# Interface mutations in a minibinder against a DUF2490 domain-containing protein

The binder covers a patch of strands and loops on a DUF2490 domain-containing protein from Legionellaceae. The strands present several leucines and a lysine, and the adjoining loops include arginine, tyrosine and proline. The binder is a helical, 87-residue miniprotein that meets this surface mainly through its second helix.

Target sequence: MIKFGWILLFFSACIVTAECATQHDMQSWLNVTAIGSFQRQDKIASRVKYWLEGQERFGDDSTRFTQTLLRPGIGYALTANTSLWLGYAWVHTGRPLAIRTFAENRIWQQLLWVKTSRYLTLTSRTRMEQRFLENNPKTAYRARQLIKLSLPLPAYIQLSLVSSDELFWHKNNFVGKNSQGFDQNRFFIGLGYKINSTVTTEVGYMNQYIRRFGVPNFLANILSINVFLYL

Starting binder sequence: SPKEDFLREARAFRREMDDADWDDDDARLEAAGFGLYAFLFVPLYYDDGPEGRRMQRLSLRMVAAAAAGDKERYLRLFDRYLEIAAS

Folding the sequences together gives this model.
């Protein structure tokens, strides 16, 4: 009935209040994500899509490599607006998020919905992850939900105002007794620029809040730079 | 001018919405999108003042009306927005 109204309410409801003690950081995140189809000439293969994502995140006031992420995936277009995805990710994490560096492997499943109109592009991305953390025998099961808006600016339609929110939730206790539940929130606001039909960039501010146990929670203020390739 | 271009576009969209079937989610999404577009118009072409603030409130109420599926209210708010924008 009012699916659009619930998406707007989701943005409002996902604002997270600060906890008592919180570690702060200023970071820079670089992201390149390519999304394309395998065979444009074959009707069946043209529905099969690929996802290739690489990220580099600089922490400790942007002075060191904090996280590297590589995320390949394969998807299938169910409709013009809806696709299902299965993939893998490798993540390497260091300071200030971790005293000792560690690696993580993920298997992920994703439902992606994108609706574009004259005055609005709306994205809903639901992702389920199985996280295999180095030196942790328990698998972490995590759900995450992203809502993203892209709004063209009057009089300069190659520019857009872009905002998104993503909520992360663990389904189980994979470390300690209380790791189940809220994991993190990411709020983004920035500008998008459509360079051409293949390349879109987005640059802006992201606020990342991570709930942690045994150490203070973590709040990052991030300069986020994103390049999207639609192949 | 950019203001004249916006007003032309806004009036055309207003006429389009008269005939829109709001049982269709696509129509309501377009209406909500235009509400946000009209909201963004204000800080680009109006100084901080009572007219601009009123237009911003009207455009956000248009978004809320579109989300609620209330076509009559949406159109009333749109007409009030246009009266201020044209003055």
């Amino acid at each position: 009935m009012i699916k659009f109204g619930w998406i707007l309410l989701f943005f409002s409801a996902c604002i997270v209040t600060a906890e008592c003690a919180t570690q702060h950081d200023m970071q820079s995140w670089l992201n390149v994500t390519a999304i394309g189809s395998f065979q444009r000439q074959d009707k069946i293969a043209s529905r099969v899509k690929y996802w290739l994502e690489g990220q580099e995140r600089f922490g400790d006031d942007s002075t060191r490599f904090t996280q590297t992420l590589l995320r390949p995936g394969i998807g299938y277009a169910l409709t013009a607006n809806t696709s299902l995805w299965l993939g893998y990710a490798w993540v390497h994490t260091g300071r200030p998020l971790a005293i000792r560096t560690f690696a993580e492997n993920r298997i992920w499943q994703q439902l992606l919905w994108v609706k574009t109109s004259r005055y609005l592009t709306l994205t809903s991305r639901t992702r389920m992850e199985q996280r295999f953390l180095e030196n942790n025998p328990k698998t972490a099961y995590r759900a995450r939900q992203l809502i993203k808006l892209s709004l063209p600016l009057p009089a300069y339609i190659q520019l857009s105002l872009v905002s998104s929110d993503e909520l992360f939730w663990h389904k189980n206790n994979f470390v300690g007794k209380n790791s189940q539940g809220f994991d993190q929130n990411r709020f983004f606001i920035g500008l998008g620029y459509k360079i051409n039909s293949t390349v879109t960039t987005e640059v802006g501010y992201m606020n990342q809040y991570i709930r942690r146990f045994g150490v203070p929670n973590f709040l990052a203020n991030i300069l986020s730079i994103n390049v999207f390739l639609y192949l | 001018s950019p203001k004249e271009d916006f007003l032309r576009e806004a009036r055309a969209f207003r006429r389009e919405m008269d005939d829109a079937d709001w049982d269709d989610d696509d129509a309501r999404l377009e209406a909500a999108g235009f509400g946000l577009y009209a909201f963004l118009f204000v800080p680009l072409y109006y100084d901080d003042g009572p007219e601009g603030r009123r237009m911003q409130r009207l455009s956000l109420r248009m978004v809320a009306a579109a989300a609620a599926g209330d076509k009559e209210r949406y159109l009333r708010l749109f007409d009030r927005y246009l009266e201020i924008a044209a003055s």

Each round makes one mutation in the parent sequence, meaning the best design so far, and is compared with that parent. All structures and outcomes reflect a computational model's view of the interface, not laboratory measurements.

## Round 1: L29V

Binder L29, on helix 2, lies against target F4, K115 and L120. Consider L29V, which is predicted to worsen binding. Valine retains only the K115 contact, probably because it is too short to reach the two hydrophobic partners. The parent keeps leucine.

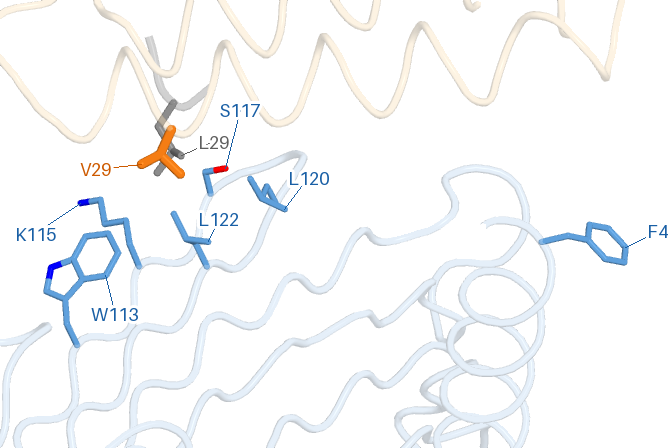
L29V near target F4, K115 and L120, with the old side chain in gray, the new one in orange and target residues in blue. Each close-up shows one of several predicted models, with close polar atoms joined by dashes; the text follows the consensus of the predictions, so the two can differ.

## Round 2: Y37T

Binder Y37, on helix 2, spans target loop residues Y119, P152 and P154. Here Y37T lowers predicted binding. Threonine reaches only P154. Binder E30 gains contacts with target R118 and Y119, while binder F13 loses R118. The large ring appears to bridge two loops in a way threonine cannot, and tyrosine stays.

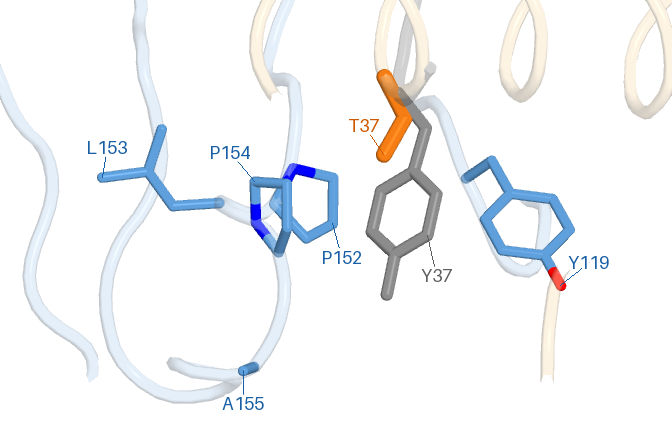
Y37T beside target Y119, P152 and P154.

## Round 3: E9S

Binder E9, on helix 1, rests against target Y119 and hydrogen-bonds to it. Against the parent sequence, E9S is predicted to make a far poorer binder. The variant cannot be placed reliably on the target, so its contacts are unknown. Serine may be too short to preserve the hydrogen bond. The mutation is dropped.

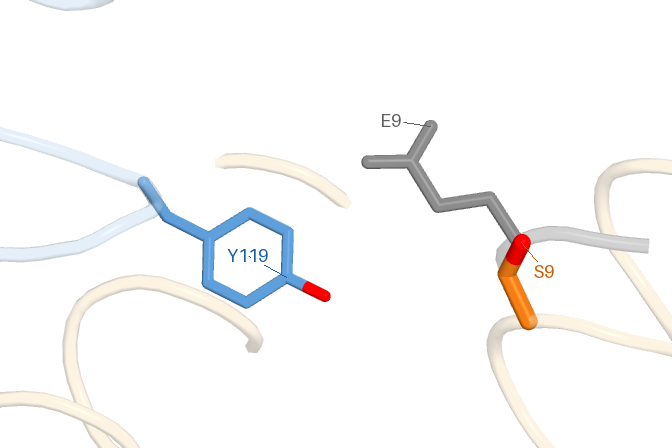
E9S beside target Y119.

## Round 4: L29P

This mutation puts proline in place of the binder leucine that touches target F4, K115 and L120. The thing to know about L29P is that it greatly weakens the modelled interaction. No dependable bound arrangement emerges. Proline lacks both leucine's reach and a backbone amide hydrogen, so it may disturb helix 2 as well as give up contacts. The parent is unchanged.

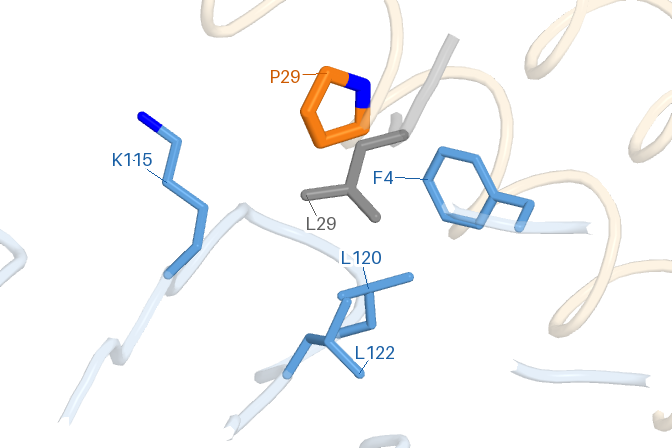
L29P with target F4, K115, L120 and L122.

## Round 5: L40I

Binder L40, on helix 2, sits against target strand residue L151. After L40I, predicted binding deteriorates. Isoleucine touches target L151 and L161, and binder F41 gains target L153, but binder L36 loses L151. Branching close to the backbone may unsettle the neighboring packing, although the contacts alone do not explain the decline. Leucine is retained.

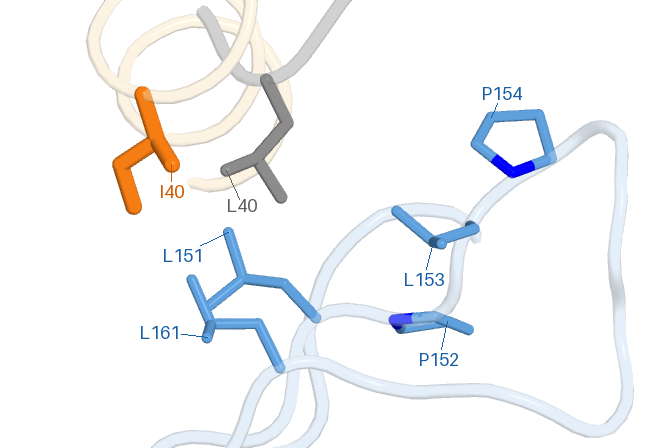
L40I among target L151, L153 and L161.

## Round 6: G33R

Binder G33, on helix 2, only grazes target Y119 and L120. Consider G33R, which is expected to worsen binding sharply. The model finds no trustworthy placement for this variant. The helix probably passes too close to the target here to admit a long side chain. Glycine stays.

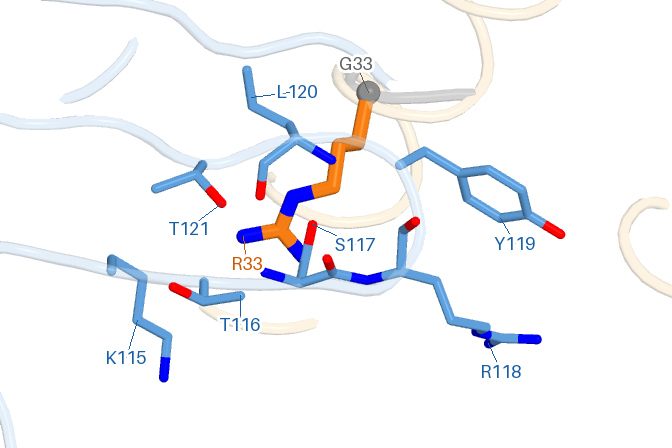
G33R laid onto the earlier design's pose, with target residues K115 through T121.

## Round 7: L29F

This mutation exchanges binder L29, in contact with target F4, K115 and L120, for an aromatic residue. Here L29F raises predicted binding. Phenylalanine keeps those partners and adds target T116, S117 and L122, while binder L36 gains target L120. The broad nonpolar ring seems to cover the strand surface more fully, consistent with the loss seen for the smaller valine. L29F joins the parent sequence.

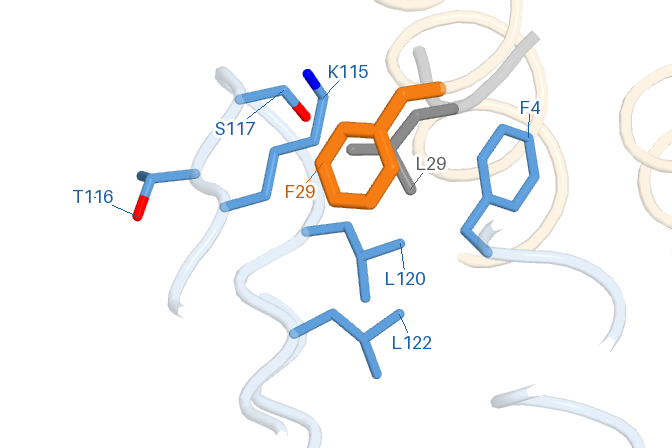
L29F with target F4, K115, T116, S117, L120 and L122.

## Round 8: F13L

Binder F13, on helix 1, leans on target R118 and Y119. Against the parent sequence, which now carries F29, F13L is predicted to give a poorer binder. Leucine keeps only Y119, and the binder shifts. Binder E30 and F41 gain target Y119 and L153, respectively, while binder L36, Y37 and L40 lose target L120, P152 and P154. The ring may help set the binder's position against the loop, and it is kept.

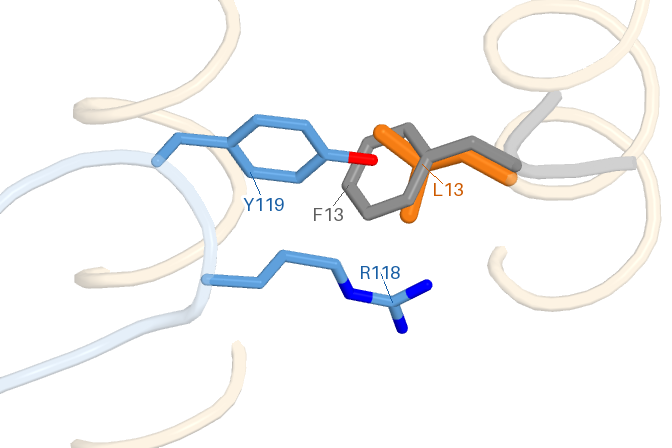
F13L beside target R118 and Y119.

## Round 9: E30A

Binder E30, on helix 2, touches target S117 and forms a salt bridge with target R118. The thing to know about E30A is that it leaves the computed interaction about the same. Alanine merely brushes target S117 and Y119, and binder F13 loses its R118 contact. The salt bridge appears dispensable, perhaps because binder E16 can also pair with that arginine. The parent keeps E30.

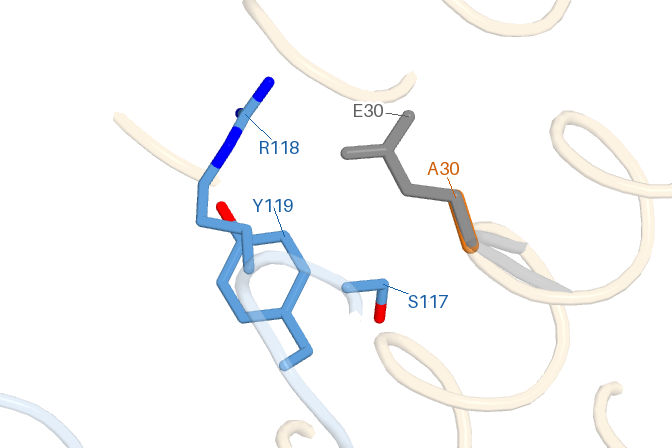
E30A near target S117, R118 and Y119.

## Round 10: Y45K

Binder Y45, on helix 2, makes only glancing contact with target P154, A155 and Y156. After Y45K, predicted binding remains comparable. Lysine finds no consistent partner on the target, suggesting that this peripheral position contributes little with either residue. The mutation is not carried forward.

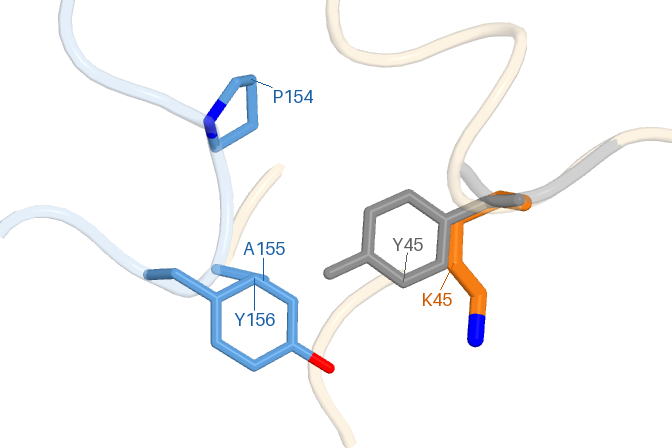
Y45K near target P154, A155 and Y156.

## Round 11: G33F

This mutation adds an aromatic ring at binder G33, which skims target Y119 and L120. Consider G33F, which is predicted to worsen binding severely. The bound arrangement becomes uncertain, as it does with arginine. Because a charged and a nonpolar side chain fare alike, crowding is the likely shared cause. Glycine remains in the parent.

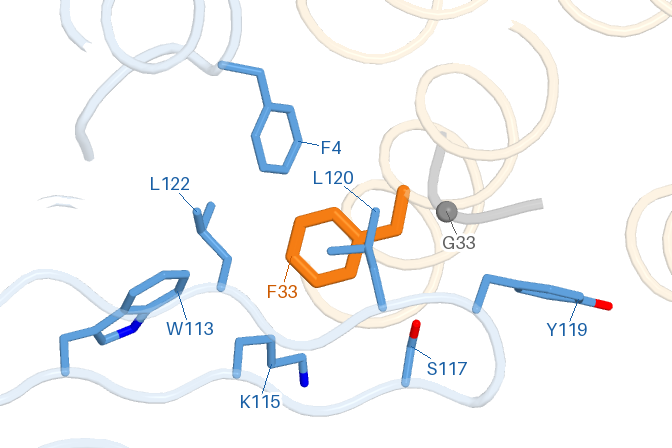
G33F with target residues including S117, Y119 and L120.

## Round 12: E30K

This mutation reverses the charge of binder E30, which contacts target S117 and pairs with target R118. Here E30K lowers modelled binding. Lysine makes faint contact with target S117 and Y119; binder F13 loses target R118, and binder L36 loses target L120. Since alanine is tolerated, the penalty plausibly comes from placing a positive charge near R118 more than from removing the salt bridge. Glutamate stays.

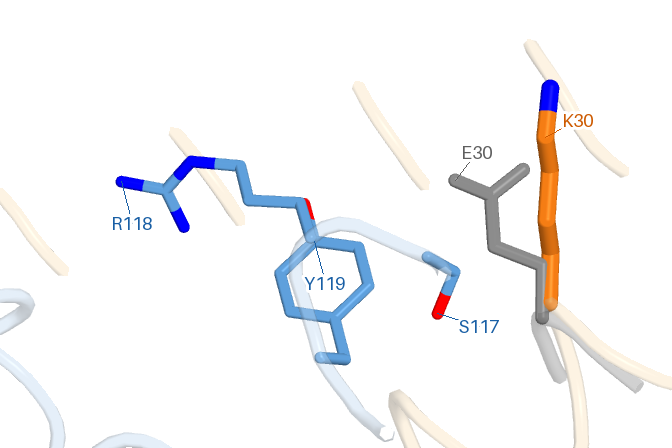
E30K near target S117, R118 and Y119.

## Round 13: F29H

Binder F29 covers target F4, K115, T116, S117, L120 and L122. Against the parent sequence, F29H is predicted to yield a much poorer binder. Histidine hydrogen-bonds to the backbone of target L120 but keeps only K115 and L120 as partners, and binder L36 loses L120. The new bond apparently cannot compensate for a smaller, more polar ring on this leucine-rich surface. Phenylalanine is retained.

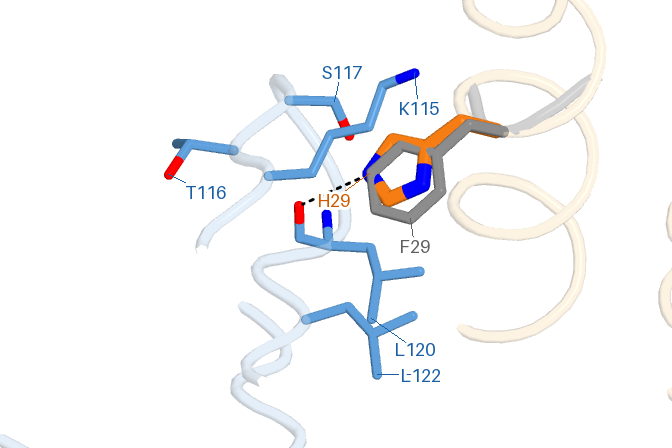
F29H with the old binder laid onto the new pose, near target K115, L120 and L122.

## Round 14: A32Y

Binder A32, on helix 2, contacts target F4. The thing to know about A32Y is that it leaves the predicted interaction essentially unchanged. Tyrosine lies against target L120 instead, so one contact may simply substitute for another. The parent keeps alanine.

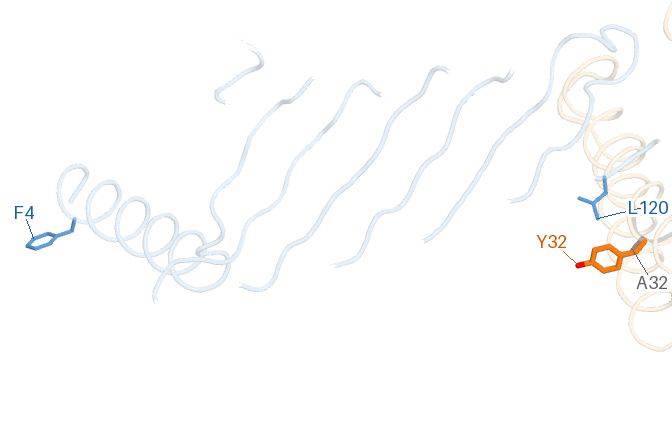
A32Y with target F4 and L120.

## Round 15: L36F

Binder L36, on helix 2, touches target L120 and L151. After L36F, predicted binding improves. Phenylalanine keeps only L151, and binder L40 loses target P154, so the contacts do not explain the gain. The ring may fit the hydrophobic strand surface better, but this is conjecture. L36F is carried forward.

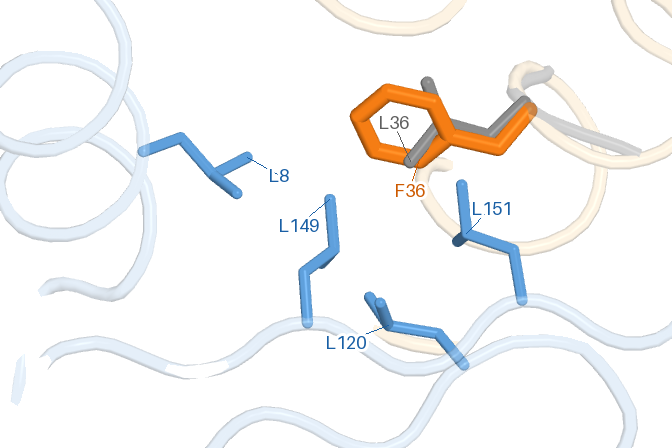
L36F among target L8, L120, L149 and L151.

## The final design

The best design overall combines L29F and L36F. It is predicted to bind far better than the starting design, and its interface is modelled with confidence.

Final binder sequence: SPKEDFLREARAFRREMDDADWDDDDARFEAAGFGFYAFLFVPLYYDDGPEGRRMQRLSLRMVAAAAAGDKERYLRLFDRYLEIAAS

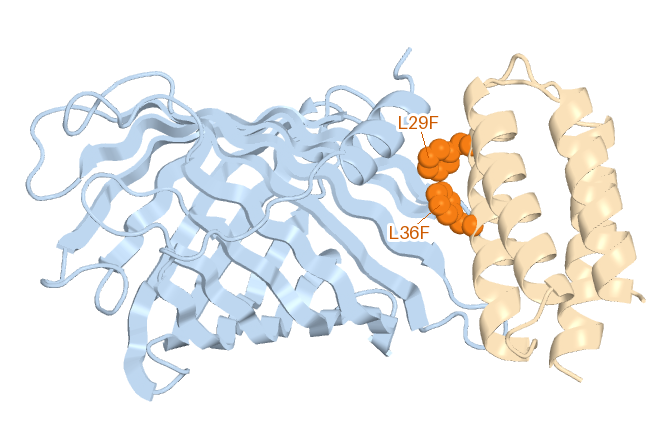
The final complex, with the target in pale blue, the binder in pale orange and the side chains changed by L29F and L36F as orange spheres.

## What the target wants from a binder

The predictions favor large nonpolar side chains where helix 2 crosses the target's strands. Phenylalanine is the best residue tried at binder position 29, covering target K115 to S117, L120 and L122. Beside target L151, phenylalanine is preferred to leucine at binder position 36, and leucine to isoleucine at 40.

At the loops, they favor aromatic rings at binder positions 13 and 37, the first against target R118 and Y119 and the second across Y119, P152 and P154. Glutamate at binder position 9 supplies a hydrogen bond to target Y119. In the final model, binder D25 and D26 pair with target K115, and binder E16 and E30 with target R118. Of these four acids only E30 is tested, and alanine serves about as well. Binder positions 32 and 45 also tolerate the substitutions tried.

The predictions argue against bulky replacements for binder G33, a short, polar or helix-breaking residue at 29, a positive charge at 30, and shorter side chains at 9, 13 and 37.